The target is the bacterial ribosomal silencing factor RsfS.

Target sequence: MEPTQKAIYAAQAASDGKAENVVVLDVDDISNVTHYYVIFTGLSTTHLRALAKQLEDKMREGGDKPTRIDGTHSANWVVYDYGSVVIHGMLEETRKHYDLERLWGDAPRVDWENIA

Starting antibody Fv, with heavy (HC) and light (LC) chains each numbered sequentially: VH: QVQLQQSDAELVKPGASVKISCKASGYTFTNYLIHWVKQKPEQGLEWIGYISIQKGKAKYNEKFKGKATLTADKSSSTAYMQLNSLTSEDSAVYFCKMGNFGYWGQGTTLTVSS VL: DIVMTQSQKFMSTSLGNRVSVTCKASQNVKYFLAWFQQKPGQSPKTLIYSATSRDSGVPDRFTGSGSGTDFTLTINNVQSEDLAEYFCQQKNKVPRTFGGGTKLEIK

Structure prediction before any mutation:
């Protein structure tokens, strides 16, 4: 799957699972690590687990497997590494504390909501 | 301590080009974007675009494509903005700024006299 | 382009008062809204990012609120050094766009 499509699929899966404040950041001009960040807020650790399954199913539907998934044990911050896309699922307090949007605030936002 | 030092004010004739410089110090130049912003006295602020120093790529507000060209020189830690085919509408103060942080250059006043 | 409207171009107040500067987006910008202060003869300075978060060194009498399309910068206990122009900027979509500014005068 192309990097942009991966990012959009991940955002759509998170939104379909009722994640809050889903954003896609194009970090290609800023990062040497990845092309896109997808960031979303889960309502509880159980919700983050459910989103993790939905996200993996959606990405597999597109033909992709994660290189790595971190944080599943703590469940307040989960990182999904798909190479060209890195996905951050967090509880609201964790998201505010680490403030990834400030660090990557220069990145253009990708419109993921109305893509067919 | 982060500092962005811009080149001096310019007075130019219509149709000419100008190149405004922005010299960075106090941080790793390649780690952050440099944004450029236009300010006219009566019309406020307009975002021109940014340059990724690390990647050597620029992104532009569509309104400024063809008008502005953003470049950088890593060896001198200096970003540049060239403005082409100048008209009186280009008379403004131009700022560079470091990424999403609150560090701005002092501004460069451009006057295009008829 | 997303149009950012600051309907109040000028505001006048007295020391110690509370003032609110408003900013309205033509489209939903979620929380990707910043506020800037520009004192006469100076470069702009970031006050608020992500709609409500104060930048480093900004006094807590500056408060950002709102989300989506309606945003407010509130200045409590106005001080003489608050004489400035205040701009909002959305960072949700390219091109990033600024409001027209609100000049705060202090009597």
């Amino acid at each position: 799957m192309e990097p942009t499509q991966k990012a959009i699929y991940a955002a759509q899966a998170a939104s379909d699972g009722k994640a809050e404040n889903v954003v896609v950041l194009d970090v290609d001009d800023i990062s040497n690590v990845t092309h896109y960040y997808v960031i979303f807020t889960g309502l509880s650790t159980t919700h983050l687990r459910a989103l993790a399954k939905q996200l993996e199913d959606k990405m597999r539907e597109g033909g992709d497997k994660p290189t790595r998934i971190d944080g599943t044990h703590s469940a307040n911050w989960v990182v999904y590494d798909y190479g060209s896309v890195v996905i951050h699922g967090m509880l609201e307090e964790t998201r505010k504390h680490y403030d990834l949007e400030r660090l990557w605030g220069d990145a253009p936002r990708v419109d993921w909501e109305n893509i067919a | 301590q982060v500092q962005l030092q811009q080149s001096d004010a310019e007075l130019v004739k219509p149709g000419a080009s100008v190149k405004i410089s922005c010299k960075a110090s106090g941080y790793t130049f390649t780690n952050y974007l440099i944004h450029w912003v236009k300010q006219k006295p009566e019309q406020g602020l307009e975002w021109i675009g940014y340059i990724s120093i690390q990647k050597g790529k620029a992104k532009y507000n569509e309104k400024f494509k063809g008008k502005a060209t953003l470049t950088a020189d890593k060896s001198s830690s200096t970003a540049y903005m060239q403005l082409n085919s100048l008209t009186s509408e280009d008379s403004a103060v131009y700022f560079c700024k470091m990424g999403n942080f609150g560090y701005w250059g002092q501004g460069t006043t451009l006057t295009v006299s008829s | 382009d997303i149009v950012m409207t600051q309907s109040q171009k000028f505001m006048s107040t007295s020391l110690g008062n509370r003032v609110s500067v408003t900013c309205k987006a033509s489209q939903n910008v979620k929380y990707f809204l910043a506020w800037f202060q520009q004192k006469p003869g100076q470069s702009p300075k970031t006050l608020i990012y992500s709609a409500t978060s104060r930048d480093s060194g900004v006094p807590d009498r500056f408060t950002g609120s709102g989300s989506g399309t309606d945003f407010t910068l509130t200045i409590n206990n106005v001080q003489s050094e608050d004489l400035a122009e205040y701009f909002c900027q959305q960072k949700n979509k390219v091109p990033r766009t600024f409001g027209g500014g609100t000049k705060l005068e202090i009597k």

Every structure and binding outcome here is a prediction, and nothing has been measured.

## Round 1: HC 54

Swapping HC glutamine 54 to leucine, in CDR-H2, raises predicted affinity. The glutamine only grazes target Ile30, Ser31 and Asn32, whereas leucine packs against all three. A nonpolar side chain probably fits this loop well enough to outweigh the loss of some contacts with target Asp106. This design becomes the incumbent, on which further swaps are made.

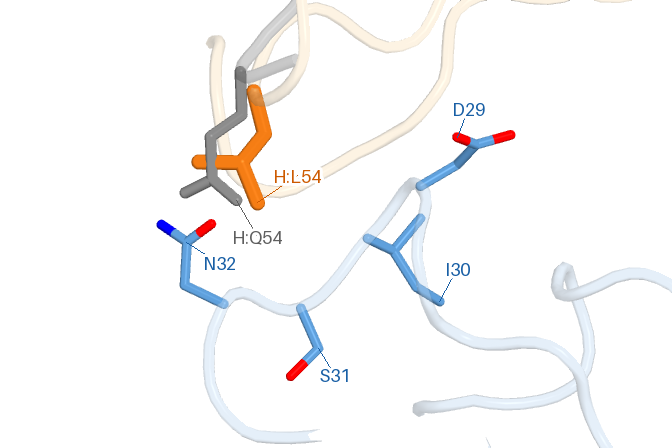
HC glutamine 54 (old side chain, gray) to leucine (new, orange), with target Asp29, Ile30, Ser31 and Asn32 in blue. Throughout, dashed lines are the polar contacts of just the one model drawn; some don't hold up in repeat predictions, and the text doesn't count them.

## Round 2: LC 32 and 50

With LC phenylalanine 32 to alanine in CDR-L1 and LC serine 50 to asparagine in CDR-L2, the design is predicted to bind more tightly. Alanine gives up target Val23 but still rests on target Arg109, and asparagine brushes target Glu101 and Arg109. LC Tyr31 loses hydrogen bonds to target Arg95 and Glu101. These contacts do not readily explain the gain. Both swaps carry forward.

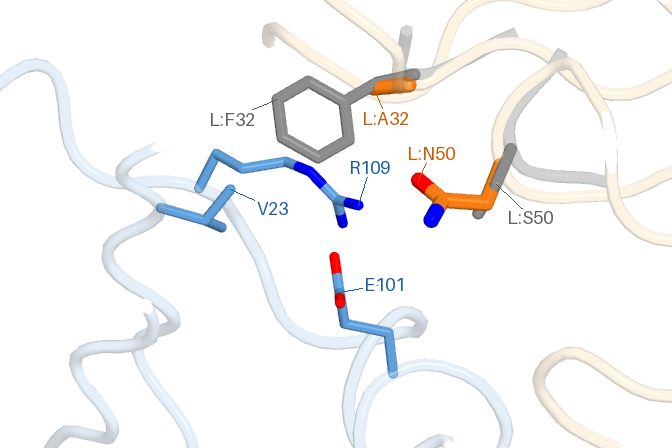
LC phenylalanine 32 to alanine and serine 50 to asparagine, with target Val23, Glu101 and Arg109.

## Round 3: HC 52

HC serine 52 to lysine, in CDR-H2, is expected to hurt. Serine sits against target Asp29 and hydrogen-bonds to its backbone. Lysine instead forms a salt bridge with target Asp26 and bonds to the backbone of target Asp28, while HC Tyr50 loses its bond to target Asp29. The serine's close fit seems to matter more than added charge, and the incumbent stands.

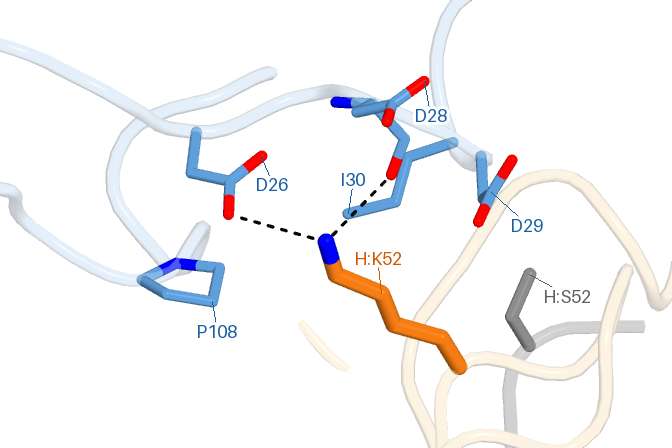
HC serine 52 to lysine, with target Asp26, Asp28 and Asp29.

## Round 4: HC 52 and 54

HC serine 52 to phenylalanine and HC leucine 54 to phenylalanine make the design far less likely to bind, by the model. No reliable complex emerges, so the new contacts are unknown. Two rings may crowd the target loop from Asp29 to Asn32, where serine and leucine fit. Neither swap is kept.

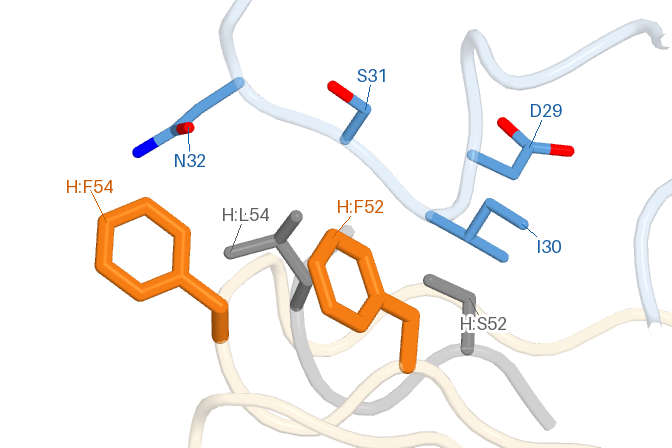
HC serine 52 and leucine 54 each to phenylalanine, with target Asp29 through Asn32.

## Round 5: HC 52 and LC 49

Pairing HC serine 52 to valine with LC tyrosine 49 to methionine, in the framework, lowers predicted affinity sharply. The antibody can no longer be placed with confidence. Both swaps remove a hydroxyl, so the serine's hydrogen bond to target Asp29 and the tyrosine's to target Asp99 are presumably lost. Either could be responsible, and both are discarded.

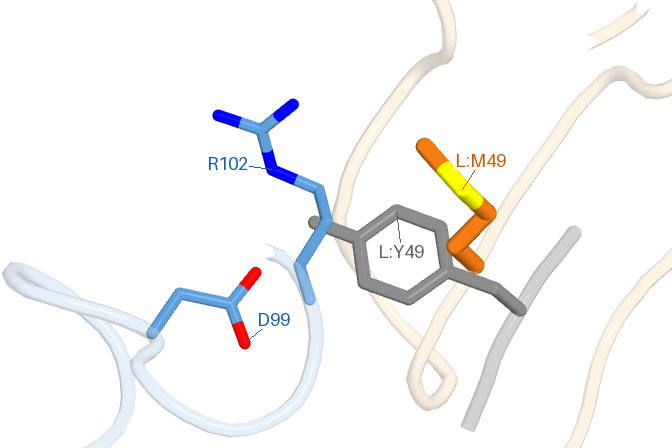
LC tyrosine 49 to methionine, with target Asp99 and Arg102.

## Round 6: LC 49 and 56

LC tyrosine 49 to glutamine, with LC serine 56 to glycine in CDR-L2, is expected to give a weaker binder. Tyrosine bonds to target Asp99 and lies against it and the helical Arg102, but glutamine only skims the arginine. LC position 56 touches that arginine lightly either way, making the lost tyrosine the likelier cause. The incumbent stays.

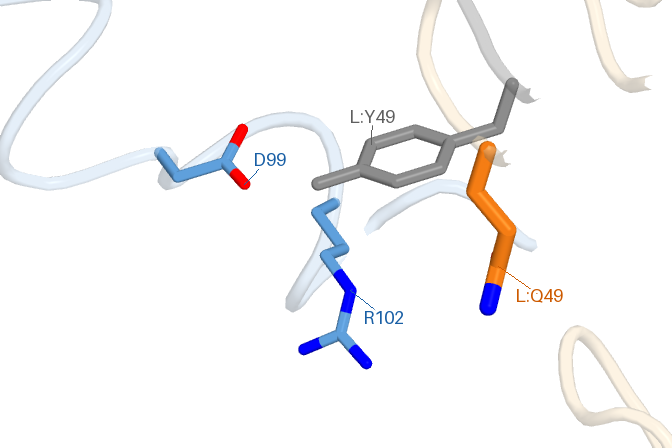
LC tyrosine 49 to glutamine, with target Asp99 and Arg102.

## Round 7: LC 96

LC arginine 96 to tyrosine, in CDR-L3, leaves predicted affinity about the same. Tyrosine keeps the hydrogen bond to the backbone of target Asp106 and replaces the salt bridge with packing. The LC Lys91 backbone gains a bond to target Arg109, while LC Lys93 loses its bridge to target Asp111. The changes appear to cancel, and arginine is retained.

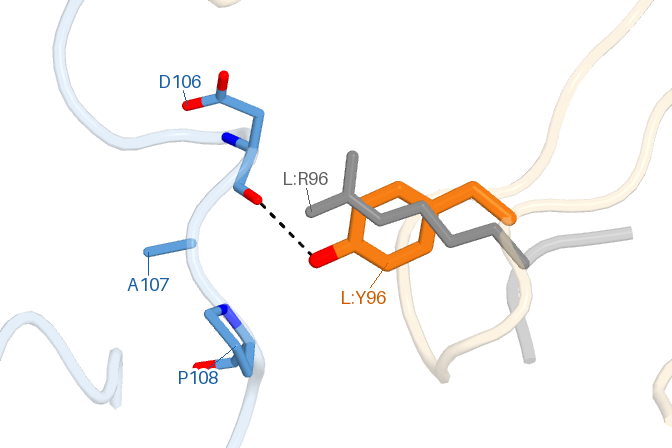
LC arginine 96 to tyrosine, with target Asp106, Ala107 and Pro108.

## Round 8: HC 29 and 57

HC phenylalanine 29 to asparagine in CDR-H1 and HC lysine 57 to arginine in CDR-H2 are together expected to help. HC position 29 has no lasting target contact in either form. Arginine keeps the salt bridges to target Asp28 and Asp29 and adds packing on the latter, plausibly through its broad guanidinium group. HC Phe101 replaces HC Tyr32 against target Leu103 and LC Lys91 bridges to target Asp106, though HC Leu33 and Tyr50 lose contacts with target Asp29. Neither swap can be credited alone, and both enter the incumbent.

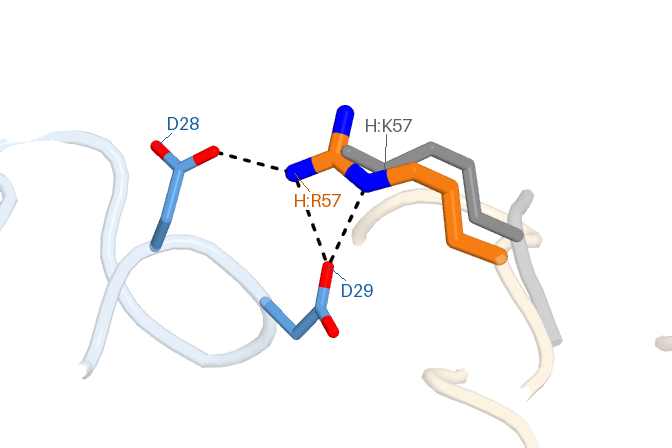
HC lysine 57 to arginine, with target Asp28 and Asp29.

## Round 9: HC 101 and LC 92

After HC phenylalanine 101 to tyrosine in CDR-H3 and LC asparagine 92 to valine in CDR-L3, predicted affinity falls. The ring shifts from target Leu103 to Arg102, while valine firms up a faint contact with target Arg109. Losing the hydrophobic pairing may cost more than valine adds. Both swaps are dropped.

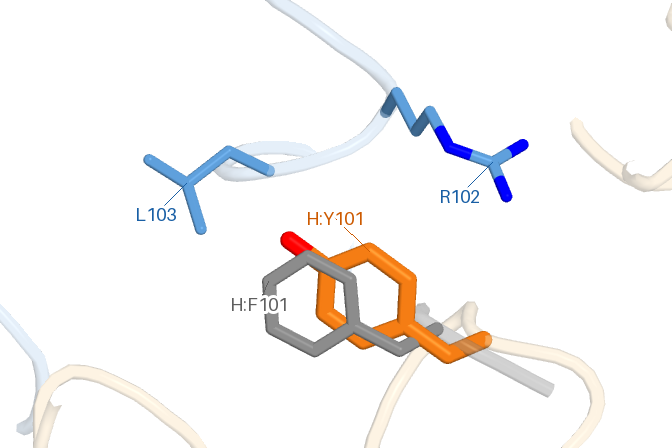
HC phenylalanine 101 to tyrosine, with target Arg102 and Leu103.

## Round 10: HC 54 and LC 31

Changing HC leucine 54 to valine and LC tyrosine 31 to lysine, the latter in CDR-L1, gives a design predicted to bind more weakly. The shorter valine loses target Ile30, Ser31 and Asn32 and scarcely reaches Asp29. Lysine only grazes target Asn21, where tyrosine packs. New polar contacts elsewhere apparently cannot offset the lost packing, and the incumbent holds.

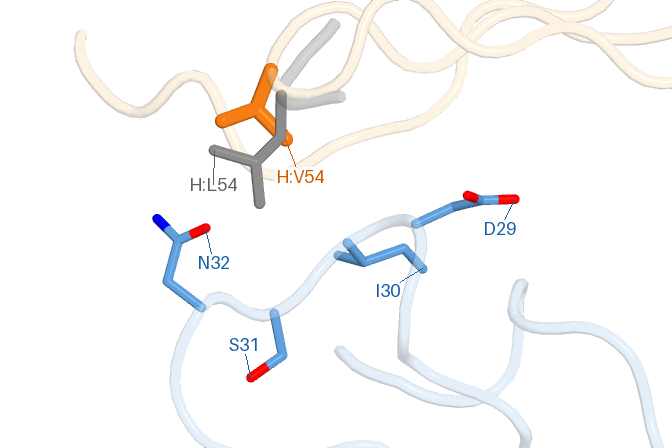
HC leucine 54 to valine, with target Asp29 through Asn32.

## Round 11: HC 99

HC glycine 99 to glutamate, in CDR-H3, makes binding less likely, by the model. Glycine hardly meets target Asp106, whereas glutamate presses a second negative charge against it. Repulsion is the probable cause, and HC Phe101 also loses target Leu103. Glycine stays.

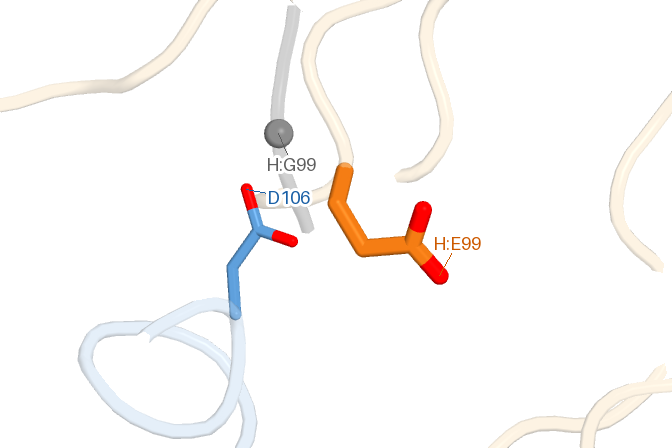
HC glycine 99 to glutamate, with target Asp106.

## Round 12: HC 27 and LC 32

HC tyrosine 27 to phenylalanine in CDR-H1, with LC alanine 32 to lysine, is expected to give a much weaker binder. The modelled complex is too uncertain to read. In the incumbent, the tyrosine merely brushes target Leu103, while alanine rests on target Arg109. Lysine might repel that arginine, though its effect is not isolated. Neither swap survives.

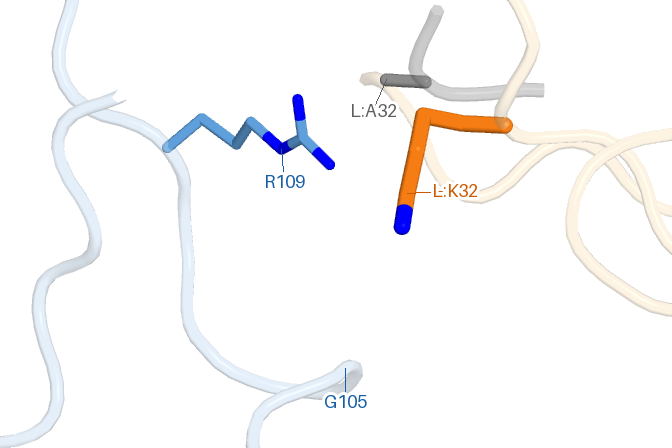
LC alanine 32 to lysine, with target Gly105 and Arg109.

## Round 13: HC 100 and LC 96

With HC asparagine 100 to alanine in CDR-H3 and LC arginine 96 to tyrosine, predicted affinity is essentially unchanged. Alanine turns glancing contacts into packing on target Leu103, and LC Asn50 gains a bond to target Arg109. This may compensate for the tyrosine, which leaves target Asp106 and only skims Pro108. The incumbent remains.

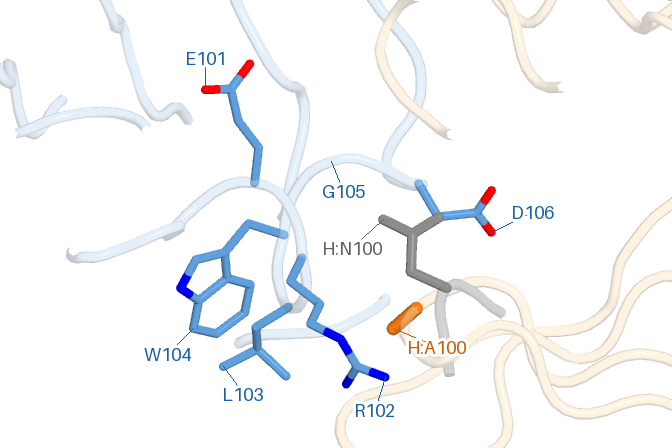
HC asparagine 100 to alanine, with target Glu101 through Asp106.

## Round 14: HC 33 and 50

HC leucine 33 to isoleucine in CDR-H1 and HC tyrosine 50 to arginine in CDR-H2 are expected to hurt badly. Isoleucine keeps the contact with target Ile30, and arginine keeps target Pro108 while adding a salt bridge to target Asp29. HC Leu54 loses target Asn32, but that hardly explains so large a fall. The pair is rejected.

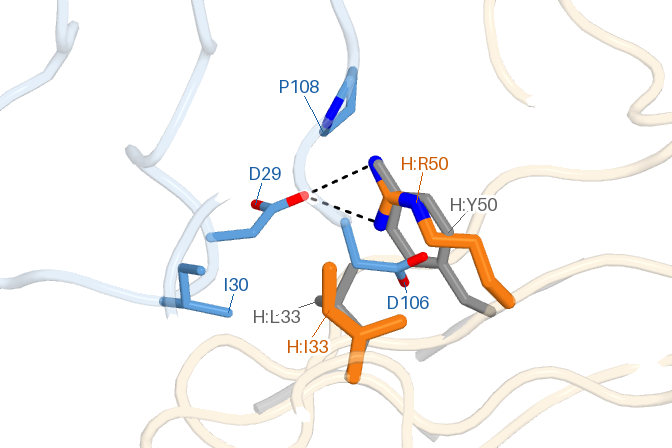
HC leucine 33 to isoleucine and tyrosine 50 to arginine, with target Asp29, Ile30, Asp106 and Pro108.

## Round 15: LC 32 and 96

LC alanine 32 to tryptophan plus LC arginine 96 to tyrosine lowers predicted affinity. Tryptophan reaches target Val23 as well as Arg109, but LC Tyr31 loses target Asn21, and the new tyrosine lacks the arginine's bonds to target Asp106. Since the other designs with LC Tyr96 hold level, the tryptophan's bulk is the likelier cause. Neither swap is adopted.

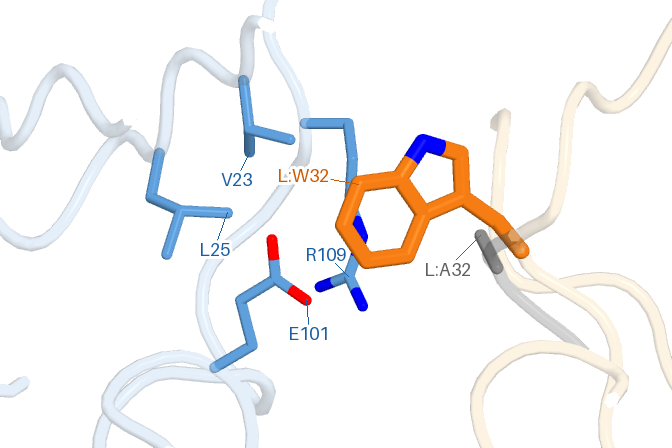
LC alanine 32 to tryptophan, with target Val23, Leu25, Glu101 and Arg109.

## What RsfS wants from a binder

The best design is the incumbent from round 8, predicted to bind far more tightly than the start. It carries HC Asn29, Leu54 and Arg57, with LC Ala32 and Asn50.

Final sequence: VH: QVQLQQSDAELVKPGASVKISCKASGYTNTNYLIHWVKQKPEQGLEWIGYISILKGRAKYNEKFKGKATLTADKSSSTAYMQLNSLTSEDSAVYFCKMGNFGYWGQGTTLTVSS VL: DIVMTQSQKFMSTSLGNRVSVTCKASQNVKYALAWFQQKPGQSPKTLIYNATSRDSGVPDRFTGSGSGTDFTLTINNVQSEDLAEYFCQQKNKVPRTFGGGTKLEIK

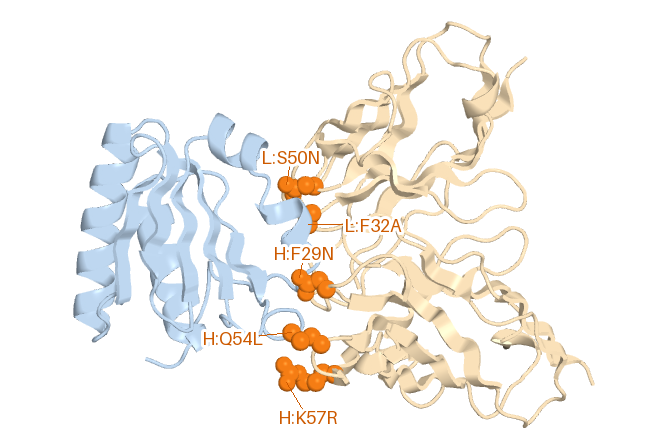
The final complex, with the target pale blue, the binder pale orange and side chains changed from the start as orange spheres.

At the target loop from Asp28 to Asn32, the predictions favor positive charge combined with a close fit. HC Lys55 and Arg57 pair with the aspartates, the small HC Ser52 bonds to the backbone, and HC Leu33 and Leu54 supply nonpolar packing.

Across the site, they favor aromatic rings: LC Tyr49 on target Asp99 and Arg102, HC Phe101 on target Leu103, HC Tyr50 on target Pro108, and LC Tyr31 on target Asn21. HC His35, LC Lys91 and LC Arg96 give target Asp106 polar or positive partners, although tyrosine is tolerated at LC 96.

The predictions disfavor lysine at HC 52 and glutamate at HC 99. Less certainly, because the swaps come in pairs, they disfavor hydrophobic residues at HC 52, valine or phenylalanine at HC 54, bulk or positive charge at LC 32, and replacing the rings above. An extra salt bridge alone does not ensure higher predicted affinity.